Designing a minibinder against a Bacteroidales thioredoxin

The target is a thioredoxin from a Bacteroidales bacterium, one of a family known for thiol–disulfide exchange. Its site is a patch of loops and helices that mixes hydrophobic and charged side chains around a pair of cysteines. All structures and binding outcomes here come from computation, and none has been measured.

Target sequence: MKKLSLIGVLSIFLAACSQMTGSDRTDGSNDLSMNEAKVHVYYFHGKMRCVTCVTLQQVAQEAIMENFAGNGDVAFIEVDFSEKANEALAEKYEIVFSSLVIASGEEYKDITDQSFAMVMGNPGGLKALIAQETNSFLNN

Starting binder sequence: SAFTIRRIRQIVERIRRDGFLELARQAEELLREYASGRLSEEEEYEAIAQMDEIFNRYLYERALRQ

The predicted pose of the binder on its target:
Amino acid sequence: MKKLSLIGVLSIFLAACSQMTGSDRTDGSNDLSMNEAKVHVYYFHGKMRCVTCVTLQQVAQEAIMENFAGNGDVAFIEVDFSEKANEALAEKYEIVFSSLVIASGEEYKDITDQSFAMVMGNPGGLKALIAQETNSFLNN
Amino acid sequence: SAFTIRRIRQIVERIRRDGFLELARQAEELLREYASGRLSEEEEYEAIAQMDEIFNRYLYERALRQ
């Protein structure tokens, strides 16, 4: 009678904790905090992480690191929209699913569709797009 | 929340309008369960996660149609 127990997916581990990966510790303390950056590049994701989603985060983070490292006006921010603490932020940008959003002040641009379209086949182009859009917000 | 349900319904409508009928049907079923008020908090998060995966697949497959 009992069909199957699908409980075998015990998600392991990987302390998604704030281990010191990414070196985004504030050693450059002359920089403003991430909340004070002029431009925020938000990657919103859910609790379950598909390959495309993880790859998109990596490419976006690399784009910001490669083009804006040491620039206190730009912050890359990973947001788990399934966490209660992040619900207000997600609602502000109208997020219910995985999304890539570039924001400054009251303005934001959701580039999720284009990002997912490029990430697996043209990650270099996606990095260029992210850098271009981020620079657009910086120069305005 | 009412915002979440409304926003997801808009997205499902877009998936269907673009011709991804099976993905839209799957997402619509999950949305109906989510909106029923019968799910535990953990089940609600899981339903959102599954709909997020459907949305990501839709975006990927739509890009391949180009």

The 66-residue binder meets the target with its first and third helices. Each trial mutates the incumbent, the best design so far, and is compared with it.

1. Q: What happens with Asp52→Val and Asn56→Ile in the binder's third helix? A: Predicted affinity falls sharply, and the starting design stays. Asp52 hydrogen-bonds to target Ser98, including its backbone, and rests against target Phe81 and Phe97, while Asn56 touches target Cys50, Cys53 and Phe116. The variant cannot be placed reliably. Neither new side chain can hydrogen-bond, a plausible cause, but their effects are not separated.

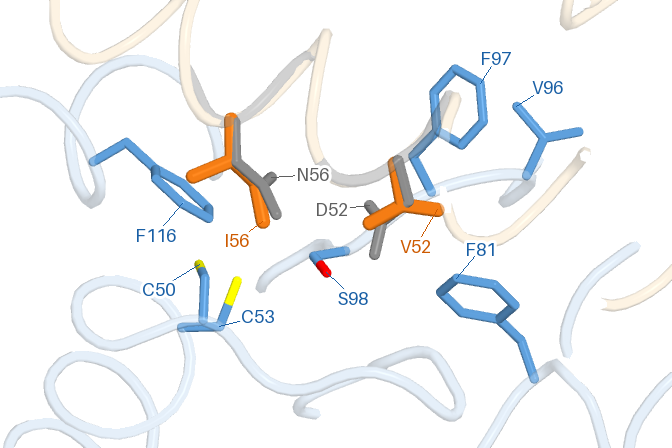
Asp52→Val and Asn56→Ile laid onto the earlier pose near target Cys53, Phe97 and Ser98, with old side chains gray, new ones orange and target residues blue. Throughout, dashed lines are the polar contacts of just the one model drawn; only those that persist from model to model count as bonds in the text.

2. Q: How does Asp52→His fare alone? A: It is predicted to be severely damaging and is dropped. No trustworthy binding mode emerges. Histidine can hydrogen-bond, but its larger, mostly neutral ring probably cannot stand in for a compact carboxylate beside target Ser98.

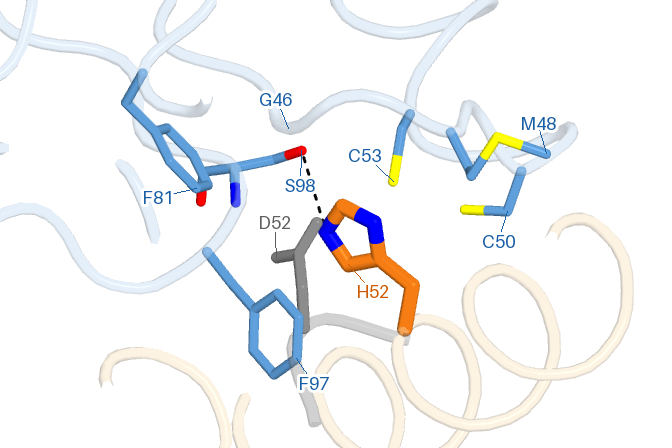
Asp52→His with target Phe81, Phe97 and Ser98.

3. Q: And Asp52→Phe? A: This variant is predicted to bind far more weakly and is discarded. Its placement is again uncertain. An aromatic ring might seem to suit target Phe81 and Phe97, but it offers Ser98 no hydrogen bond, suggesting that this position needs more than hydrophobic contact.

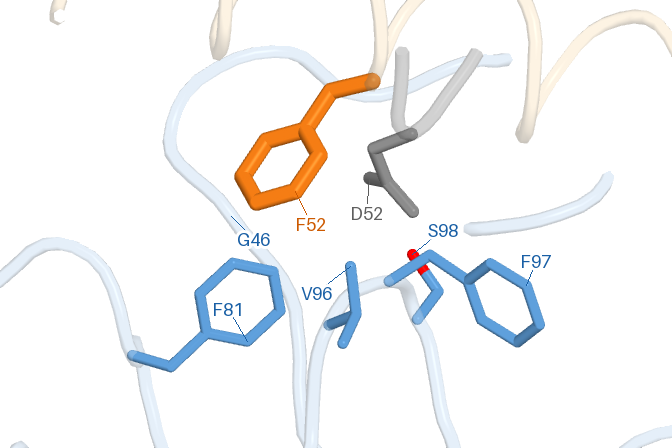
Asp52→Phe with target Phe81, Val96, Phe97 and Ser98.

4. Q: What comes of Thr4→Ser in the first helix with Phe55→His in the third? A: Predicted affinity rises, and both enter the incumbent. Position 4 only grazes target Val96 either way, and His55 lies against target Phe97 as Phe55 did. Binder Phe3 moves from target Glu91 and Glu94 to Phe81 and Val96, Ala2 reaches target Glu87, and Ala49 leaves target Met48. The more hydrophobic setting for Phe3 may help, though neither mutation can be credited alone.

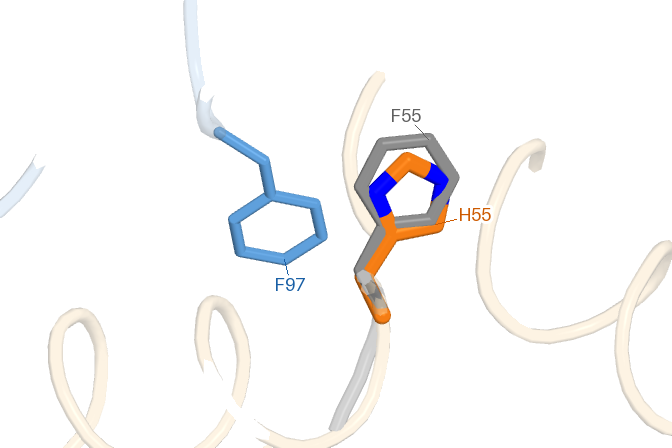
Phe55→His beside target Phe97, with the old binder laid onto the new pose.

5. Q: What does Tyr45→His do near the start of the third helix? A: It is predicted to be tolerated, with essentially no change, so the incumbent keeps tyrosine. Contact with target Ser82 gives way to a hydrogen bond with target Glu87, apparently an even exchange.

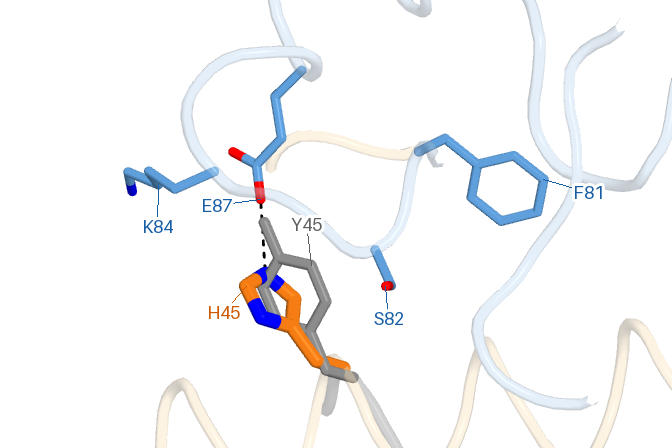
Tyr45→His with target Ser82, Lys84 and Glu87.

6. Q: What is the effect of Ala2→Met, Glu41→Ser and Glu46→Lys? A: Together they are predicted to diminish binding greatly, and none is kept. Met2 touches target Glu87 as alanine did. Salt bridges from Glu41 to target Lys84 and from Glu46 to target Lys47 vanish, and neither replacement finds a steady partner, although binder Ile11 gains target Val96. Removing acids and adding a positive charge near these lysines may explain the drop.

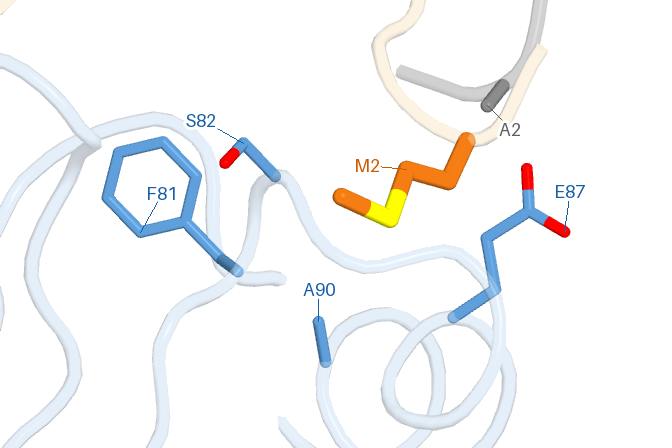
Ala2→Met with target Phe81, Glu87 and Ala90.

7. Q: How do Gln50→Phe, Asp52→Phe and Tyr60→Ser perform, all in the third helix? A: Predicted affinity drops steeply, leaving the incumbent in place. Phe52 nestles against target Phe81, Val96 and Phe97 but loses the hydrogen bonds to Ser98. Phe50 gives up a faint contact with target Met48, and Ser60 merely brushes target Cys50 where tyrosine lay on Met120. The binder shifts, and Glu41 parts from target Lys84. Given trial 3, Phe52 is the likeliest cause.

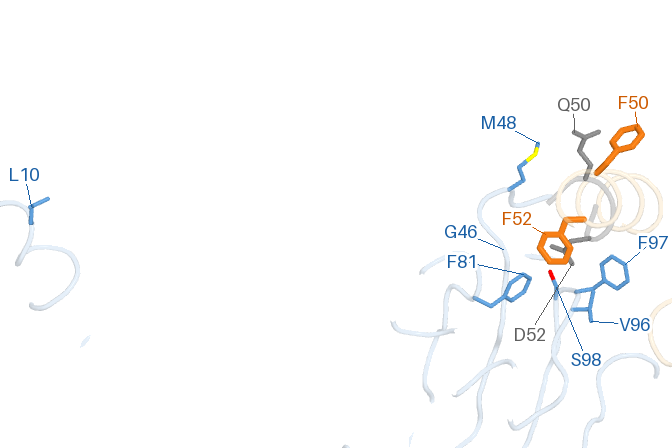
Asp52→Phe and Gln50→Phe with target Met48, Phe81, Phe97 and Ser98.

8. Q: What about Gln26→Glu in the second helix, with Glu46→Tyr and Glu53→Ser in the third? A: The variant is predicted to bind more weakly and is set aside. Position 26 stays clear of the target. Tyr46 exchanges the salt bridge with target Lys47 for contact with Met48, a residue that binder Ala49 also reaches but shortened Ser53 no longer does. The new packing may not repay the loss of the acidic side chains.

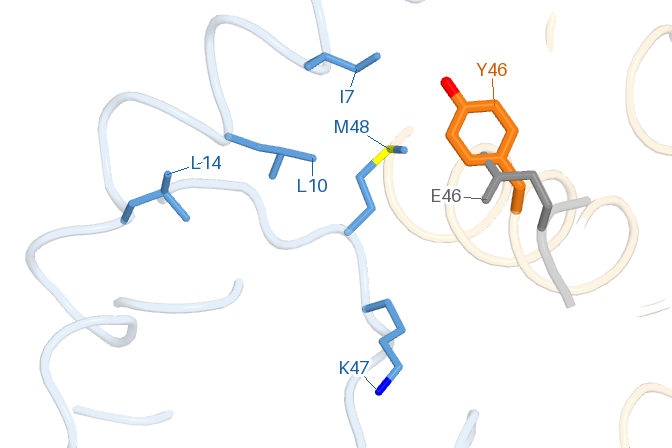
Glu46→Tyr with target Lys47 and Met48.

9. Q: What follows from Arg14→Tyr in the first helix, with Gln50→Asn and Tyr60→Phe in the third? A: The set is predicted to be damaging and is not adopted. Tyr14 cannot replace arginine's salt bridge to target Asp113, and Asn50 loses a slight touch on target Met48. Phe60 keeps target Met120 and adds Thr52, while binder Glu46 loses its pairing with target Lys47. The lost charge pairs plausibly outweigh the added packing.

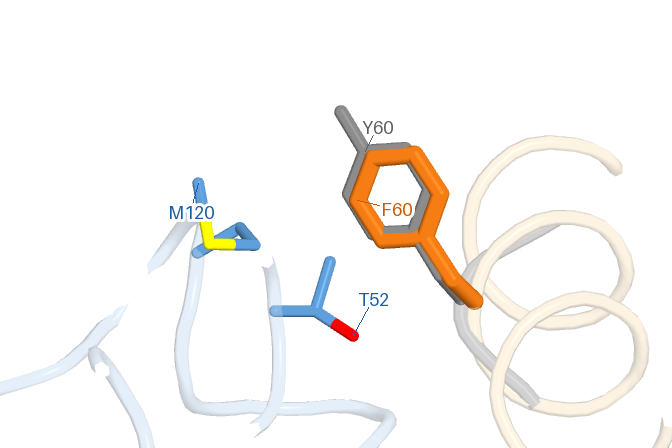
Tyr60→Phe with target Thr52 and Met120.

10. Q: What does Asn56→Ala do in the third helix? A: It is predicted to boost binding and joins the incumbent. Asparagine touched target Phe116, whereas alanine touches both Phe116 and Thr52, and the binder repositions. Its Arg7 forms a salt bridge with target Glu91, Ile11 reaches target Val96 and Tyr45 meets target Lys47, while the bridges from Arg14 to target Asp113 and Glu41 to target Lys84 break. A small, helix-favoring side chain probably lets the helix settle more snugly.

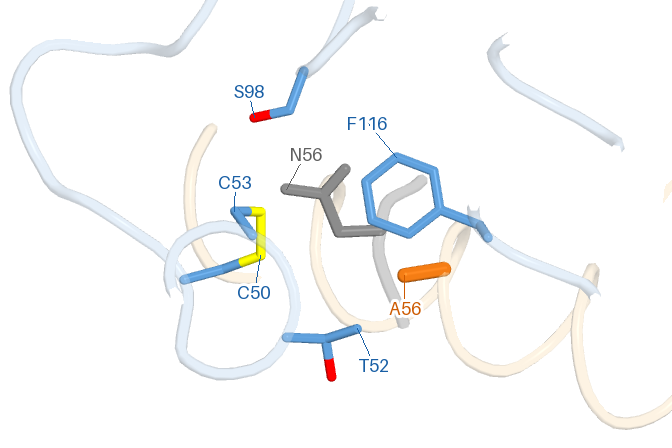
Asn56→Ala with target Cys50, Thr52 and Phe116.

11. Q: How does the third helix respond to Met51→Phe? A: Predicted affinity falls, so methionine stays. Met51 lies against target Phe97, but the replacement ring makes no lasting target contact. Binder Arg7 also loses target Glu91 and Glu94, and Ile11 loses target Val96. The rigid ring seems unable to follow methionine's flexible path.

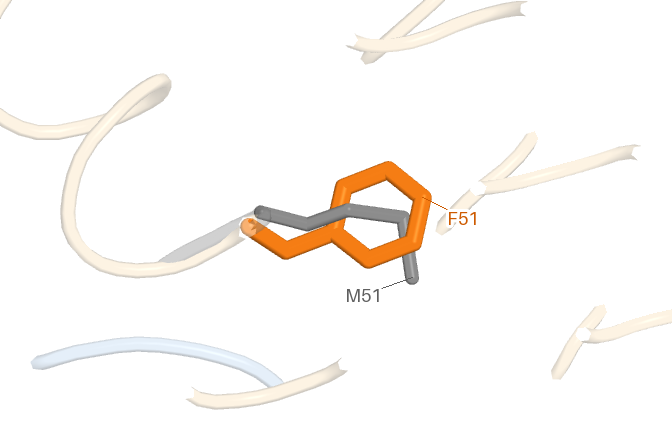
Met51→Phe, with the old binder laid onto the new pose and no target residue near enough to draw.

12. Q: What results from Ala49→Gly, Glu53→Met and Leu59→Phe along the third helix? A: They are predicted to diminish binding, and the incumbent stands. Gly49 keeps only a trace of alanine's contact with target Met48. Met53 touches target Met48 and Cys50 but forfeits the hydrogen bonds that Glu53 now makes to target Thr52. Phe59 meets target Asp113 and Phe116 as leucine did. The binder shifts, regaining a salt bridge to target Lys84 and losing one to Glu91. Lost hydrogen bonds and glycine's poor helix propensity could both contribute.

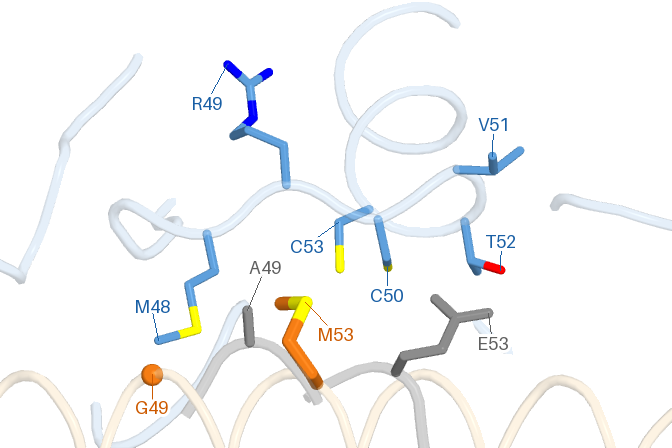
Glu53→Met and Ala49→Gly with target Met48, Cys50 and Thr52.

13. Q: What happens with Met51→Val? A: The design is predicted to bind more weakly and is passed over. Valine still touches target Phe97, but binder Arg7 loses its bridge to target Glu91, Ile48 leaves target Phe81, and Asp52 leaves target Cys53. Alongside trial 11, this suggests that methionine's long, unbranched shape helps seat its neighbors.

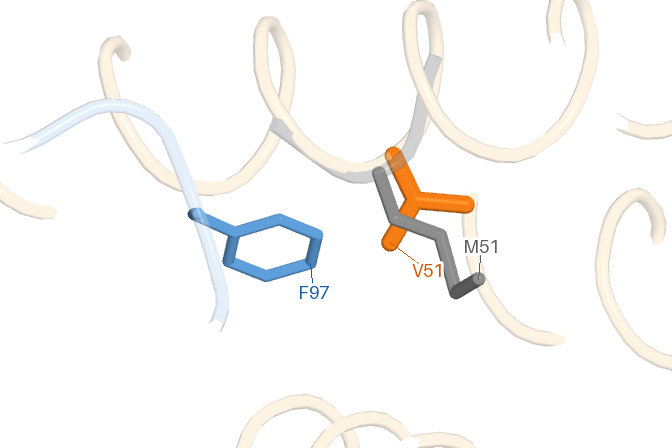
Met51→Val beside target Phe97.

14. Q: How do Ala2→Ser, Tyr45→His and Glu46→Val fare together? A: The combination is predicted to be advantageous, and all three pass into the incumbent. Position 2 is off the interface before and after. His45 keeps tyrosine's contacts with target Lys47 and Met48 but drops Ser82. Val46 rests on target Met48 as Glu46 did, and since the glutamate had no salt bridge in this pose, a nonpolar group may suit better. Binder Phe3 gains target Glu94, while Arg7 loses target Glu91 and Glu94 and Ile11 loses target Val96. The contacts do not clearly explain the gain or single out a mutation.

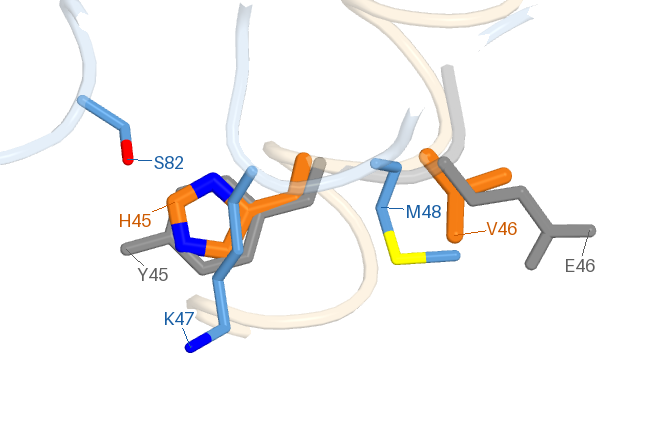
Tyr45→His and Glu46→Val with target Lys47, Met48 and Ser82.

15. Q: What do Phe3→Tyr and Ile8→Trp do in the first helix? A: They are predicted to be highly damaging, and neither is retained. Tyr3 hydrogen-bonds to the backbone of target Glu94 and Ile95 but leaves Glu91. Trp8 keeps target Phe97 and loses Val96, and binder His55 comes away from that phenylalanine. Even with a new salt bridge from Arg7 to target Glu94, the bulky tryptophan may upset the packing around Phe97.

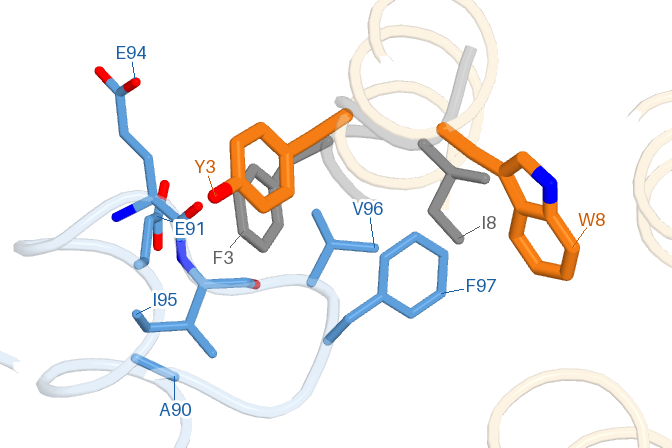
Phe3→Tyr and Ile8→Trp with target Glu94, Ile95, Val96 and Phe97.

16. Q: And Phe3→Leu with Ile11→Phe, in the same helix? A: Predicted affinity falls, and the incumbent is unchanged. Leu3 has no steady partner where phenylalanine lay along target Glu91 and Glu94. Phe11 touches target Phe97 just as isoleucine did, and binder Arg7 picks up target Glu94. Losing the broad ring at position 3 is a possible cause, though untested alone.

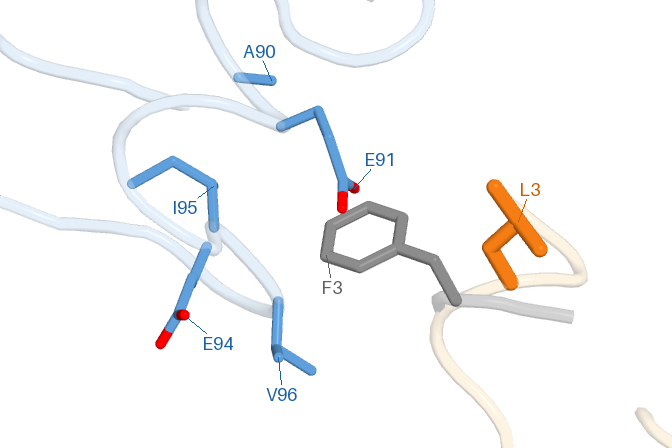
Phe3→Leu with target Glu91, Glu94 and Val96.

17. Q: What is the outcome of Met51→Gln, Asp52→Glu and Glu53→Gln in the third helix? A: The variant is predicted to bind much more weakly and is not kept. Gln51 still meets target Phe97, and Glu52 preserves the hydrogen bonds to target Ser98, but Gln53 loses target Cys50 and the hydrogen bond to Thr52. Binder Arg7 gains a bridge to target Glu94, and Ile48 reaches target Phe97. The loss at 53, a polar amide against an aromatic ring and a longer acid at 52 may each cost something.

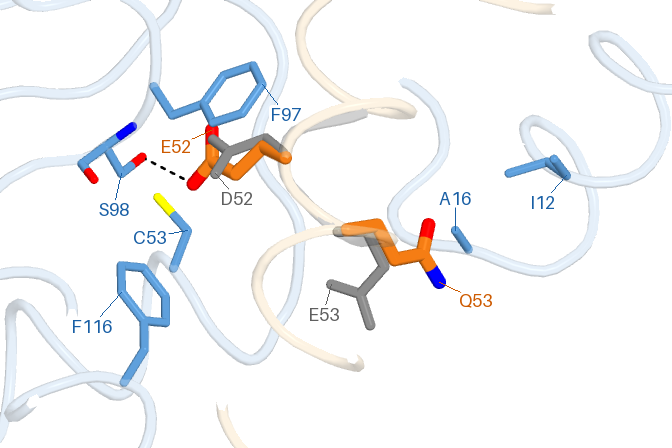
Asp52→Glu and Glu53→Gln near target Cys53, Phe97 and Ser98, with the old binder laid onto the new pose.

The best design comes from trial 14 and carries Ala2→Ser, Thr4→Ser, Tyr45→His, Glu46→Val, Phe55→His and Asn56→Ala. It is predicted to bind far more tightly than the start, with a confidently modelled interface.

Final binder sequence: SSFSIRRIRQIVERIRRDGFLELARQAEELLREYASGRLSEEEEHVAIAQMDEIHARYLYERALRQ

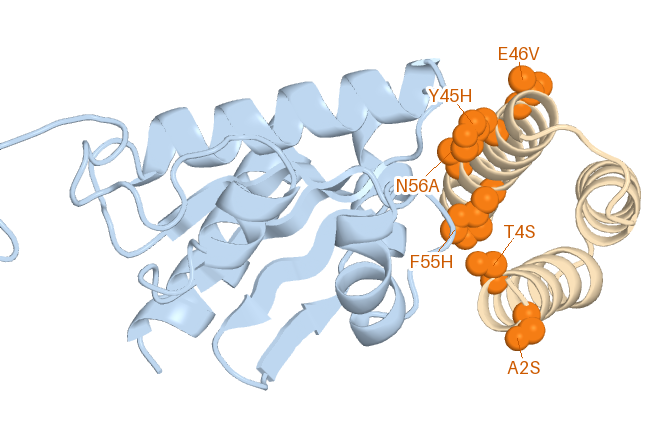
The final complex, with the target pale blue, the binder pale orange and side chains that differ from the start as orange spheres.

For this target, the predictions favor a short acid at binder position 52, hydrogen-bonded to target Ser98. Every variant replacing Asp52 has much lower predicted affinity. Beside it, target Phe97 is surrounded by binder Ile8, Ile11, Met51 and His55, with flexible methionine preferred to phenylalanine or valine at 51. Small alanine is favored over asparagine at 56, facing target Thr52 and Phe116. Glutamate at 53, bonded to target Thr52, and phenylalanine at 3 also appear useful, although both were changed only alongside other positions.

Around this core, the favored design covers target Met48 with His45, Val46 and Ala49, pairs Arg14 and Arg62 with target Asp113, and lays Leu59 and Tyr60 on target Phe116 and Met120. The predictions argue against changing positions 51 and 52 and, less certainly, against larger rings at 8 and 11, glycine at 49 or a positive charge at 46. Outlying salt bridges come and go even as predicted affinity rises, so they seem a poor reason to disturb the fit around target Phe97 and Ser98.